# Substitutions in a minibinder against a C1 family peptidase

The target was a C1 family peptidase from Pseudomonadota, possibly a single domain of it.

Target sequence: MAQDIDHLKACLAVGSPFVFGFSVYNSWVGNNSLPVRIPLPTKNDTLEGGHAVLCVGYDDEIRHFRIRNSWGNNVGEDGYFWMPYEYISNTQLADDFWVIKTVRK

Starting binder: SVVFRIELEINGLNIEIEIDENGNITIFVDDLEELSEEDLAKVLAAGVYARRLIRSGNENAIEEVYKILKELGLKPKESKVDKKDVLELERL

Co-folded model of the target and the binder:
Amino acid sequence: MAQDIDHLKACLAVGSPFVFGFSVYNSWVGNNSLPVRIPLPTKNDTLEGGHAVLCVGYDDEIRHFRIRNSWGNNVGEDGYFWMPYEYISNTQLADDFWVIKTVRK
Amino acid sequence: SVVFRIELEINGLNIEIEIDENGNITIFVDDLEELSEEDLAKVLAAGVYARRLIRSGNENAIEEVYKILKELGLKPKESKVDKKDVLELERL
């Protein structure tokens, strides 16, 4: 299964970033806040829509993946965010994983 | 065979996205090293969204692709991509 945390970490460890989609909730994009650590949604949180981002790394000390967003450099940490391991591995919250494979002409 | 192709520009760089009949995503860029990680994220998101929409079977899929491209800051353009760098995406 693509969403196995160890499988995703293995891709990143060999230098292969990946793109994926996830469900965005008001706990992240609401209240003019946009926290650097993307909160796990709760049952009372409101779904705002889907969003696709680039995953470029991970940090086992905080159990989060490093996310490059596309909303400019003035959000998060210079445009980067952290996503919990439990978010990305949840098939109800994240899907559509594609690894970047470069083939030069 | 390619079932959807679009030529785009982002921050002066030319991009082409192709979706084939099997749902494979191929992205051509003039120069990958000139693309910031932010712009790369936009281009990859565009490829994934376009693929999802084109494969949905909706009659308005192409119009929806153009709306999402505009929201990502990707401008449709009639310009030739040098095609020096090719990104083939592989589903995990």
């Amino acid at each position: 299964m693509a969403q196995d945390i160890d499988h995703l970490k293995a891709c990143l460890a060999v230098g292969s970033p990946f793109v994926f989609g996830f469900s965005v909730y008001n706990s992240w994009v609401g209240n003019n806040s946009l926290p650097v650590r993307i909160p796990l949604p709760t049952k009372n949180d409101t779904l705002e829509g889907g969003h696709a981002v680039l995953c470029v790394g991970y940090d086992d000390e905080i159990r989060h993946f490093r996310i490059r967003n596309s909303w400019g450099n003035n959000v998060g940490e210079d445009g980067y965010f952290w996503m919990p391991y439990e978010y990305i591995s949840n098939t109800q919250l994240a899907d559509d994983f594609w690894v970047i494979k470069t083939v030069r002409k | 065979s390619v079932v959807f192709r679009i030529e785009l520009e982002i921050n002066g760089l030319n991009i082409e996205i192709e979706i084939d009949e099997n749902g494979n995503i191929t992205i051509f860029v003039d120069d990958l090293e000139e693309l910031s990680e932010e712009d790369l994220a936009k281009v990859l998101a565009a490829g994934v969204y376009a693929r999802r929409l084109i494969r949905s079977g909706n009659e308005n899929a192409i119009e929806e692709v153009y709306k999402i491209l505009k929201e990502l800051g990707l401008k449709p353009k009639e310009s030739k991509v040098d095609k020096k760098d090719v990104l083939e995406l592989e589903r995990l």

All structures and binding effects here are model predictions, and experiments might show otherwise.

## Leu92Arg

Leu92, the binder's last residue, rested against the target's Ala2, Cys11, Phe18, Phe97 and Val99. Arginine in its place was predicted to be very harmful. It kept the backbone hydrogen bond to Phe97 but packed only against the target's Met1 and Val99, probably because a charged side chain suits this hydrophobic pocket poorly.

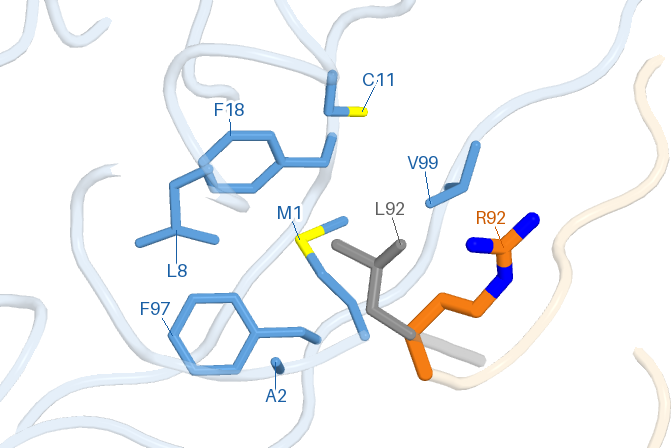
Leu92Arg, with the old side chain gray, the new one orange, and target residues including Cys11, Phe18, Phe97 and Val99 blue. These views use one predicted model apiece and draw its polar contacts as dashes; only those that persist from model to model count as bonds in the text.

## Tyr49Leu

On the binder's first helix, Tyr49 touched the target's His51 and Ala52 and hydrogen-bonded to the backbone of Gly50 and Ala52. The substitution was predicted to be harmless, though without benefit, and was not kept. Leucine retained the packing without the hydrogen bonds, suggesting that those bonds were dispensable.

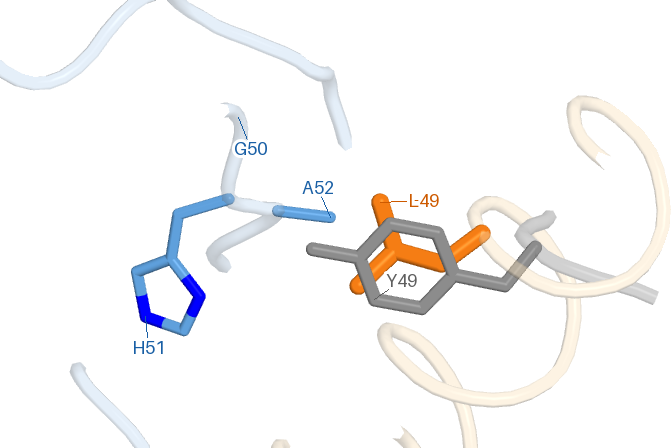
Tyr49Leu beside the target's Gly50, His51 and Ala52.

## Glu90Ile

Glu90, in the binder's last strand, paired backbones with the target's Val99 and lay against its side chain. The prediction for isoleucine was strongly harmful. The pairing survived, but the side chain moved against the target's Lys101, and binder residues Ile25 and Val48 lost touch with the target's Trp98. An acid may be a better neighbor for that lysine.

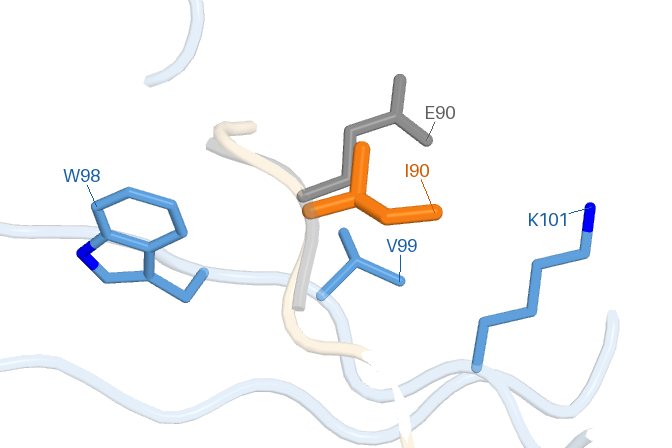
Glu90Ile with the target's Trp98, Val99 and Lys101.

## Leu44Phe

The binder's helical Leu44 sat against the target's Val19 and Ile100. Enlarging it to phenylalanine was predicted to do great harm. The ring kept those contacts and reached the target's Leu54, while the binder's Leu40 lost Leu54 and its Leu92 lost Val99. The extra bulk may have disturbed the surrounding fit.

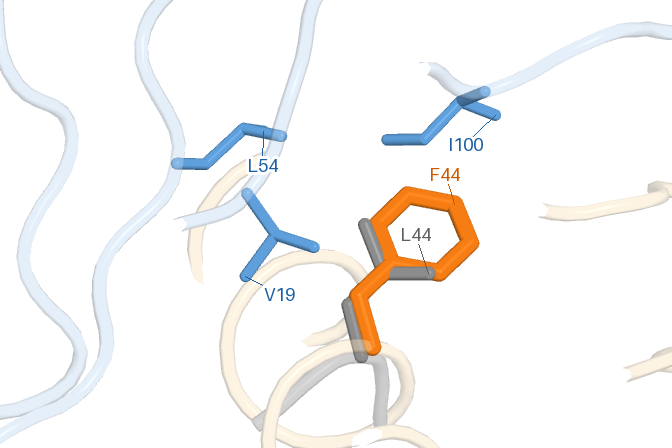
Leu44Phe among the target's Val19, Leu54 and Ile100.

## Arg52Trp

Further along the helix, Arg52 formed salt bridges with the target's Asp95 and Asp96. This mutant was predicted to be harmful. Tryptophan packed against the target's Gly21 and His51 and hydrogen-bonded to Asp96, which the binder's Arg51 now also engaged. These gains apparently did not make up for the lost positive charge.

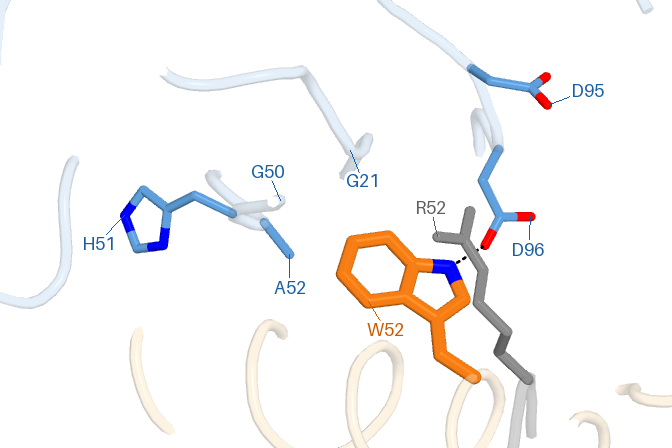
Arg52Trp near the target's Gly21, His51, Asp95 and Asp96.

## Glu38Tyr

Early in the same helix, Glu38 made a salt bridge with the target's Arg68, touched Ser70 and Gly72, and hydrogen-bonded to the Gly72 backbone. A large harmful effect was predicted for tyrosine. It kept the hydrogen bond and leaned on Arg68 and Gly72, but the salt bridge disappeared, as did contacts from the binder's Glu37, Leu40 and Lys42. Both lost charge and added bulk probably contributed.

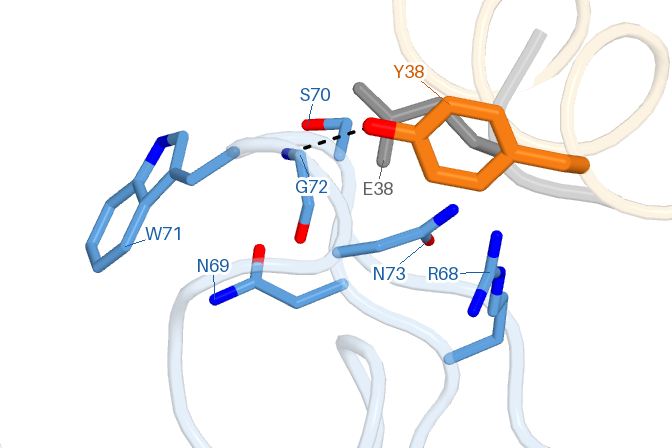
Glu38Tyr by the target's Arg68 through Asn73.

## Glu90Ala

This mutant shortened Glu90, the strand residue paired with the target's Val99, to alanine. It was predicted to be severely harmful. No reliable binding arrangement emerged, so contacts could not explain the result. As with isoleucine, removing the acid near the target's Lys101 may have mattered.

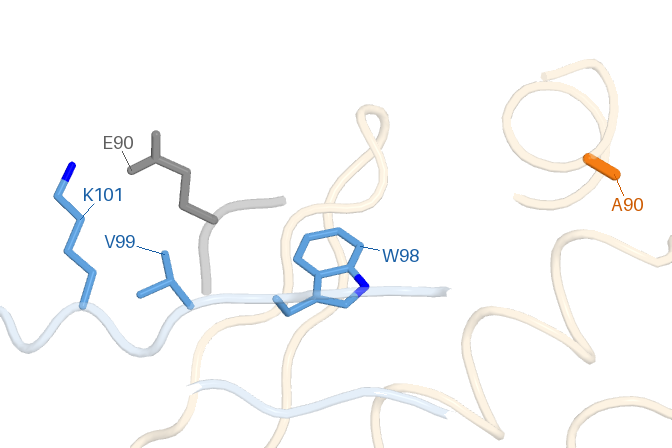
Glu90Ala laid onto the earlier design's pose, with the target's Trp98, Val99 and Lys101.

## Arg52Glu

Here the charge was reversed on Arg52, the binder's partner for the target's Asp95 and Asp96. The change was predicted to be very harmful. Glutamate placed a negative charge close to Asp96, and trading attraction for repulsion likely explained why it fared worse than neutral tryptophan.

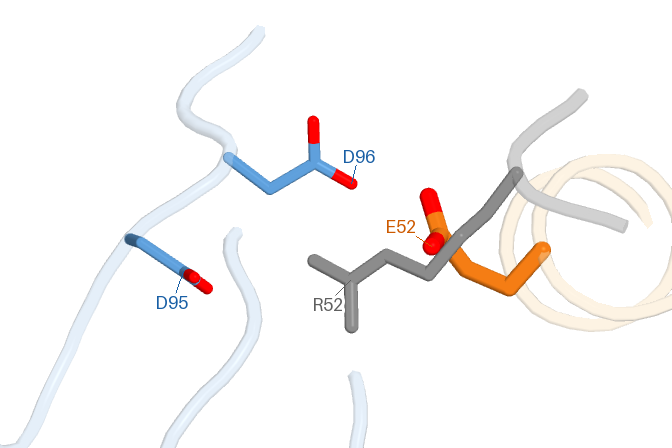
Arg52Glu facing the target's Asp95 and Asp96.

## Glu38Met

Methionine, flexible but uncharged, replaced the binder's Glu38 opposite the target's Arg68, Ser70 and Gly72. It was predicted to be harmful, though less so than tyrosine. It still touched Arg68 and Gly72 but made neither the salt bridge nor the hydrogen bond, again pointing to a preference for an acid.

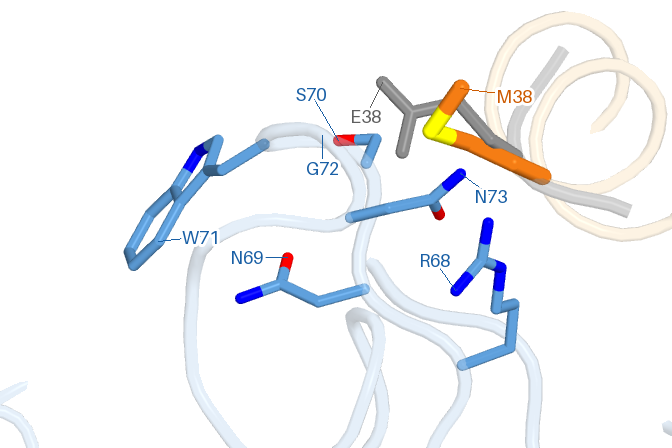
Glu38Met alongside the target's Arg68 through Asn73.

## Ala45Val

In the middle of the binder's helix, Ala45 touched the target's Ala52. Valine was predicted to be helpful, and this mutant became the best design so far. Val45 still rested on Ala52 and perhaps filled the space more snugly. The contacts alone did not explain the gain, since elsewhere the binder lost several, including the salt bridge from Arg52 to the target's Asp95.

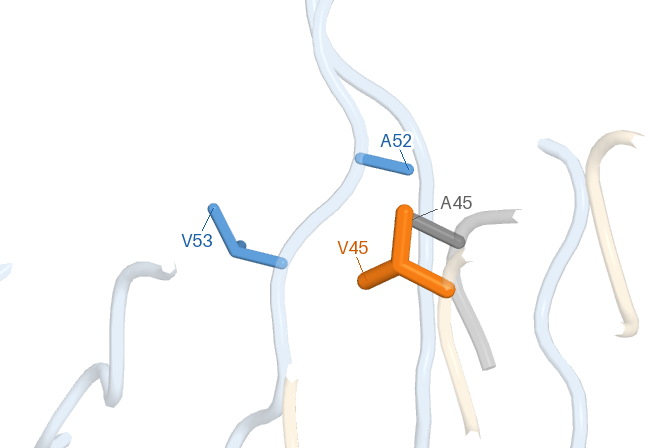
Ala45Val next to the target's Ala52 and Val53.

## Lys83Arg

With Val45 in place, arginine replaced Lys83, a binder loop residue that only grazed the target's Lys105. The substitution was predicted to be harmless but no improvement, and was dropped. Arginine found no lasting partner on the target, as might be expected at the edge of the interface.

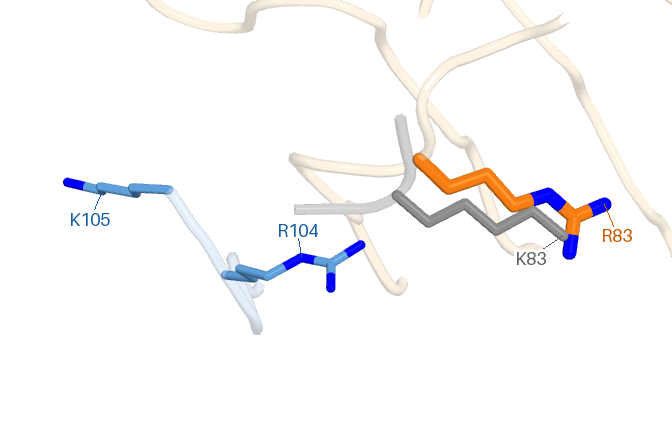
Lys83Arg near the target's Arg104 and Lys105.

## Lys42Thr

The binder's helical Lys42 lay against the target's Ser70. Threonine was predicted to be neutral relative to the best design so far, so lysine stayed. The shorter side chain hardly reached Ser70, while the binder's Glu33 and Glu88 gained polar contacts with the target's Lys105 and Thr102, respectively. The original contact was probably minor, or its loss was offset.

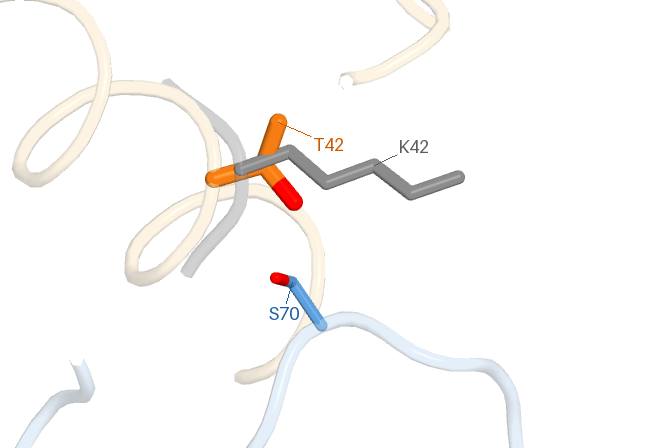
Lys42Thr opposite the target's Ser70.

## Leu87Asn

Leu87, in the binder's last strand, packed against the target's Thr102. Asparagine was predicted to be highly harmful. The mutant could not be placed on the target with confidence, leaving the cause uncertain. Asparagine is polar and generally a poor strand former, so it may have weakened both the packing and the strand.

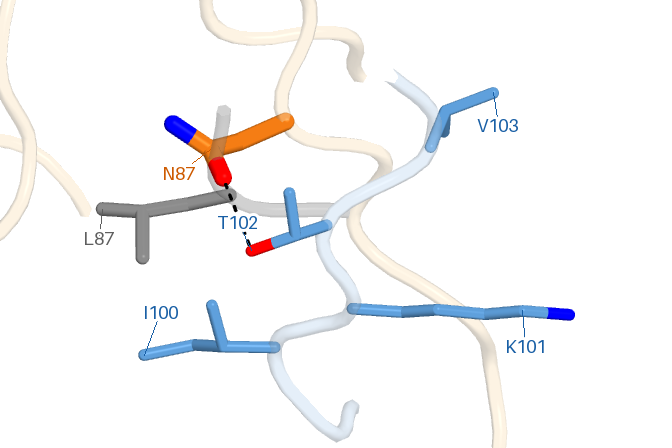
Leu87Asn with the target's Ile100 through Val103.

## Lys84Asn

The binder's loop residue Lys84 brushed the target's Val103, Arg104 and Lys105. This substitution was predicted to be harmless, with no gain, and was not carried forward. Asparagine stayed in faint contact with Arg104 and Lys105, suggesting that the side chain here contributed little.

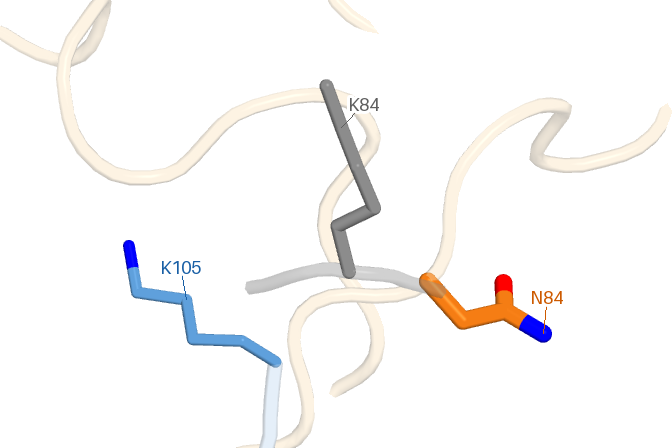
Lys84Asn beside the target's Lys105.

## Glu38Asp

Aspartate shortened the binder's Glu38, which engaged the target's Arg68, Ser70 and Gly72, without changing its charge. The prediction was for a harmless change with no advantage, and glutamate remained. Asp38 preserved the salt bridge, hydrogen bond and packing. Together with the tyrosine and methionine mutants, this suggested that charge mattered more than exact length.

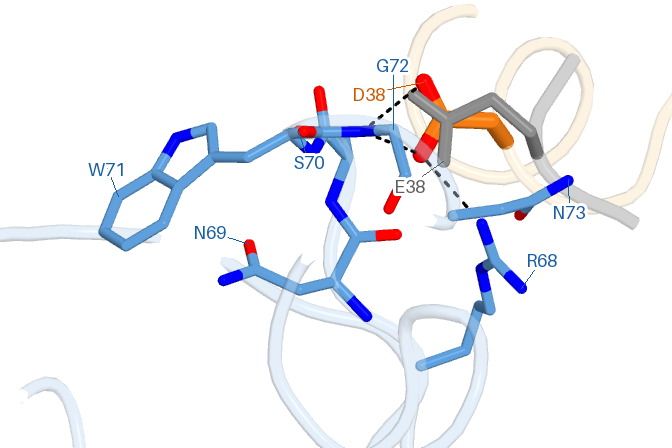
Glu38Asp by the target's Arg68 through Asn73.

## Leu89Phe

Leu89, in the binder's last strand, lay against the target's Trp98 and Ile100. Phenylalanine was predicted to be helpful and joined Val45 in the best design so far. It kept the same partners and probably covered them more fully. The gain came despite the loss of a salt bridge between the binder's Glu90 and the target's Lys101, so that bridge alone seemed unlikely to explain the preference for Glu90.

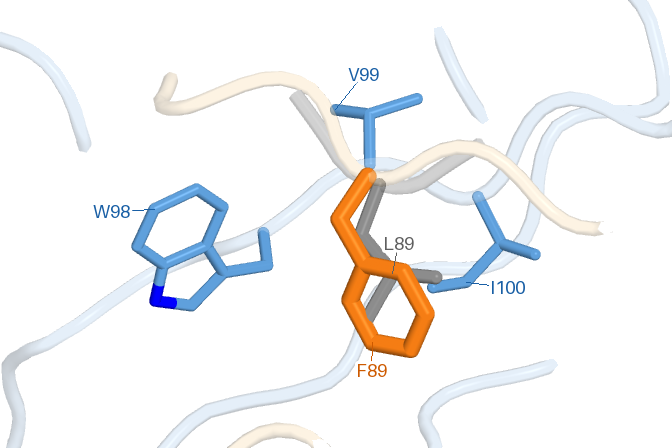
Leu89Phe with the target's Trp98, Val99 and Ile100.

## Ala45Val/Leu89Phe

The best design overall carried Ala45Val/Leu89Phe. It was predicted to bind far better than the starting design, with a confidently modelled interface.

Final binder: SVVFRIELEINGLNIEIEIDENGNITIFVDDLEELSEEDLAKVLVAGVYARRLIRSGNENAIEEVYKILKELGLKPKESKVDKKDVLEFERL

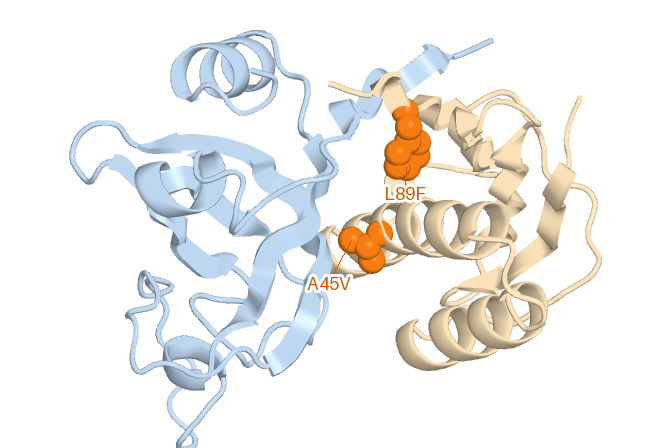
The whole final complex, with the target pale blue, the binder pale orange, and the Ala45Val/Leu89Phe side chains as orange spheres.

## What the predictions favor

The predictions favored a binder whose last strand and flanking residues paired backbones with the target between Phe97 and Lys105. Along that stretch of the binder, they favored leucine at 87 against Thr102, phenylalanine at 89 over Trp98 and Ile100, glutamate at 90, and leucine at 92 in the pocket by Phe97 and Val99. Asparagine at 87, isoleucine or alanine at 90, and arginine at 92 were substitutions to avoid.

On the binder's helix, the predictions favored carefully sized hydrophobic residues: valine over alanine at 45, against the target's Ala52, but leucine over phenylalanine at 44, against Ile100. Complementary charges flanked them, with either acid at 38 for the target's Arg68 and arginine at 52 for its Asp96. Removing either charge was disfavored, and reversing it at 52 especially so. Binder positions 42, 49, 83 and 84 each tolerated the one substitution tried, making them the likeliest places for variation.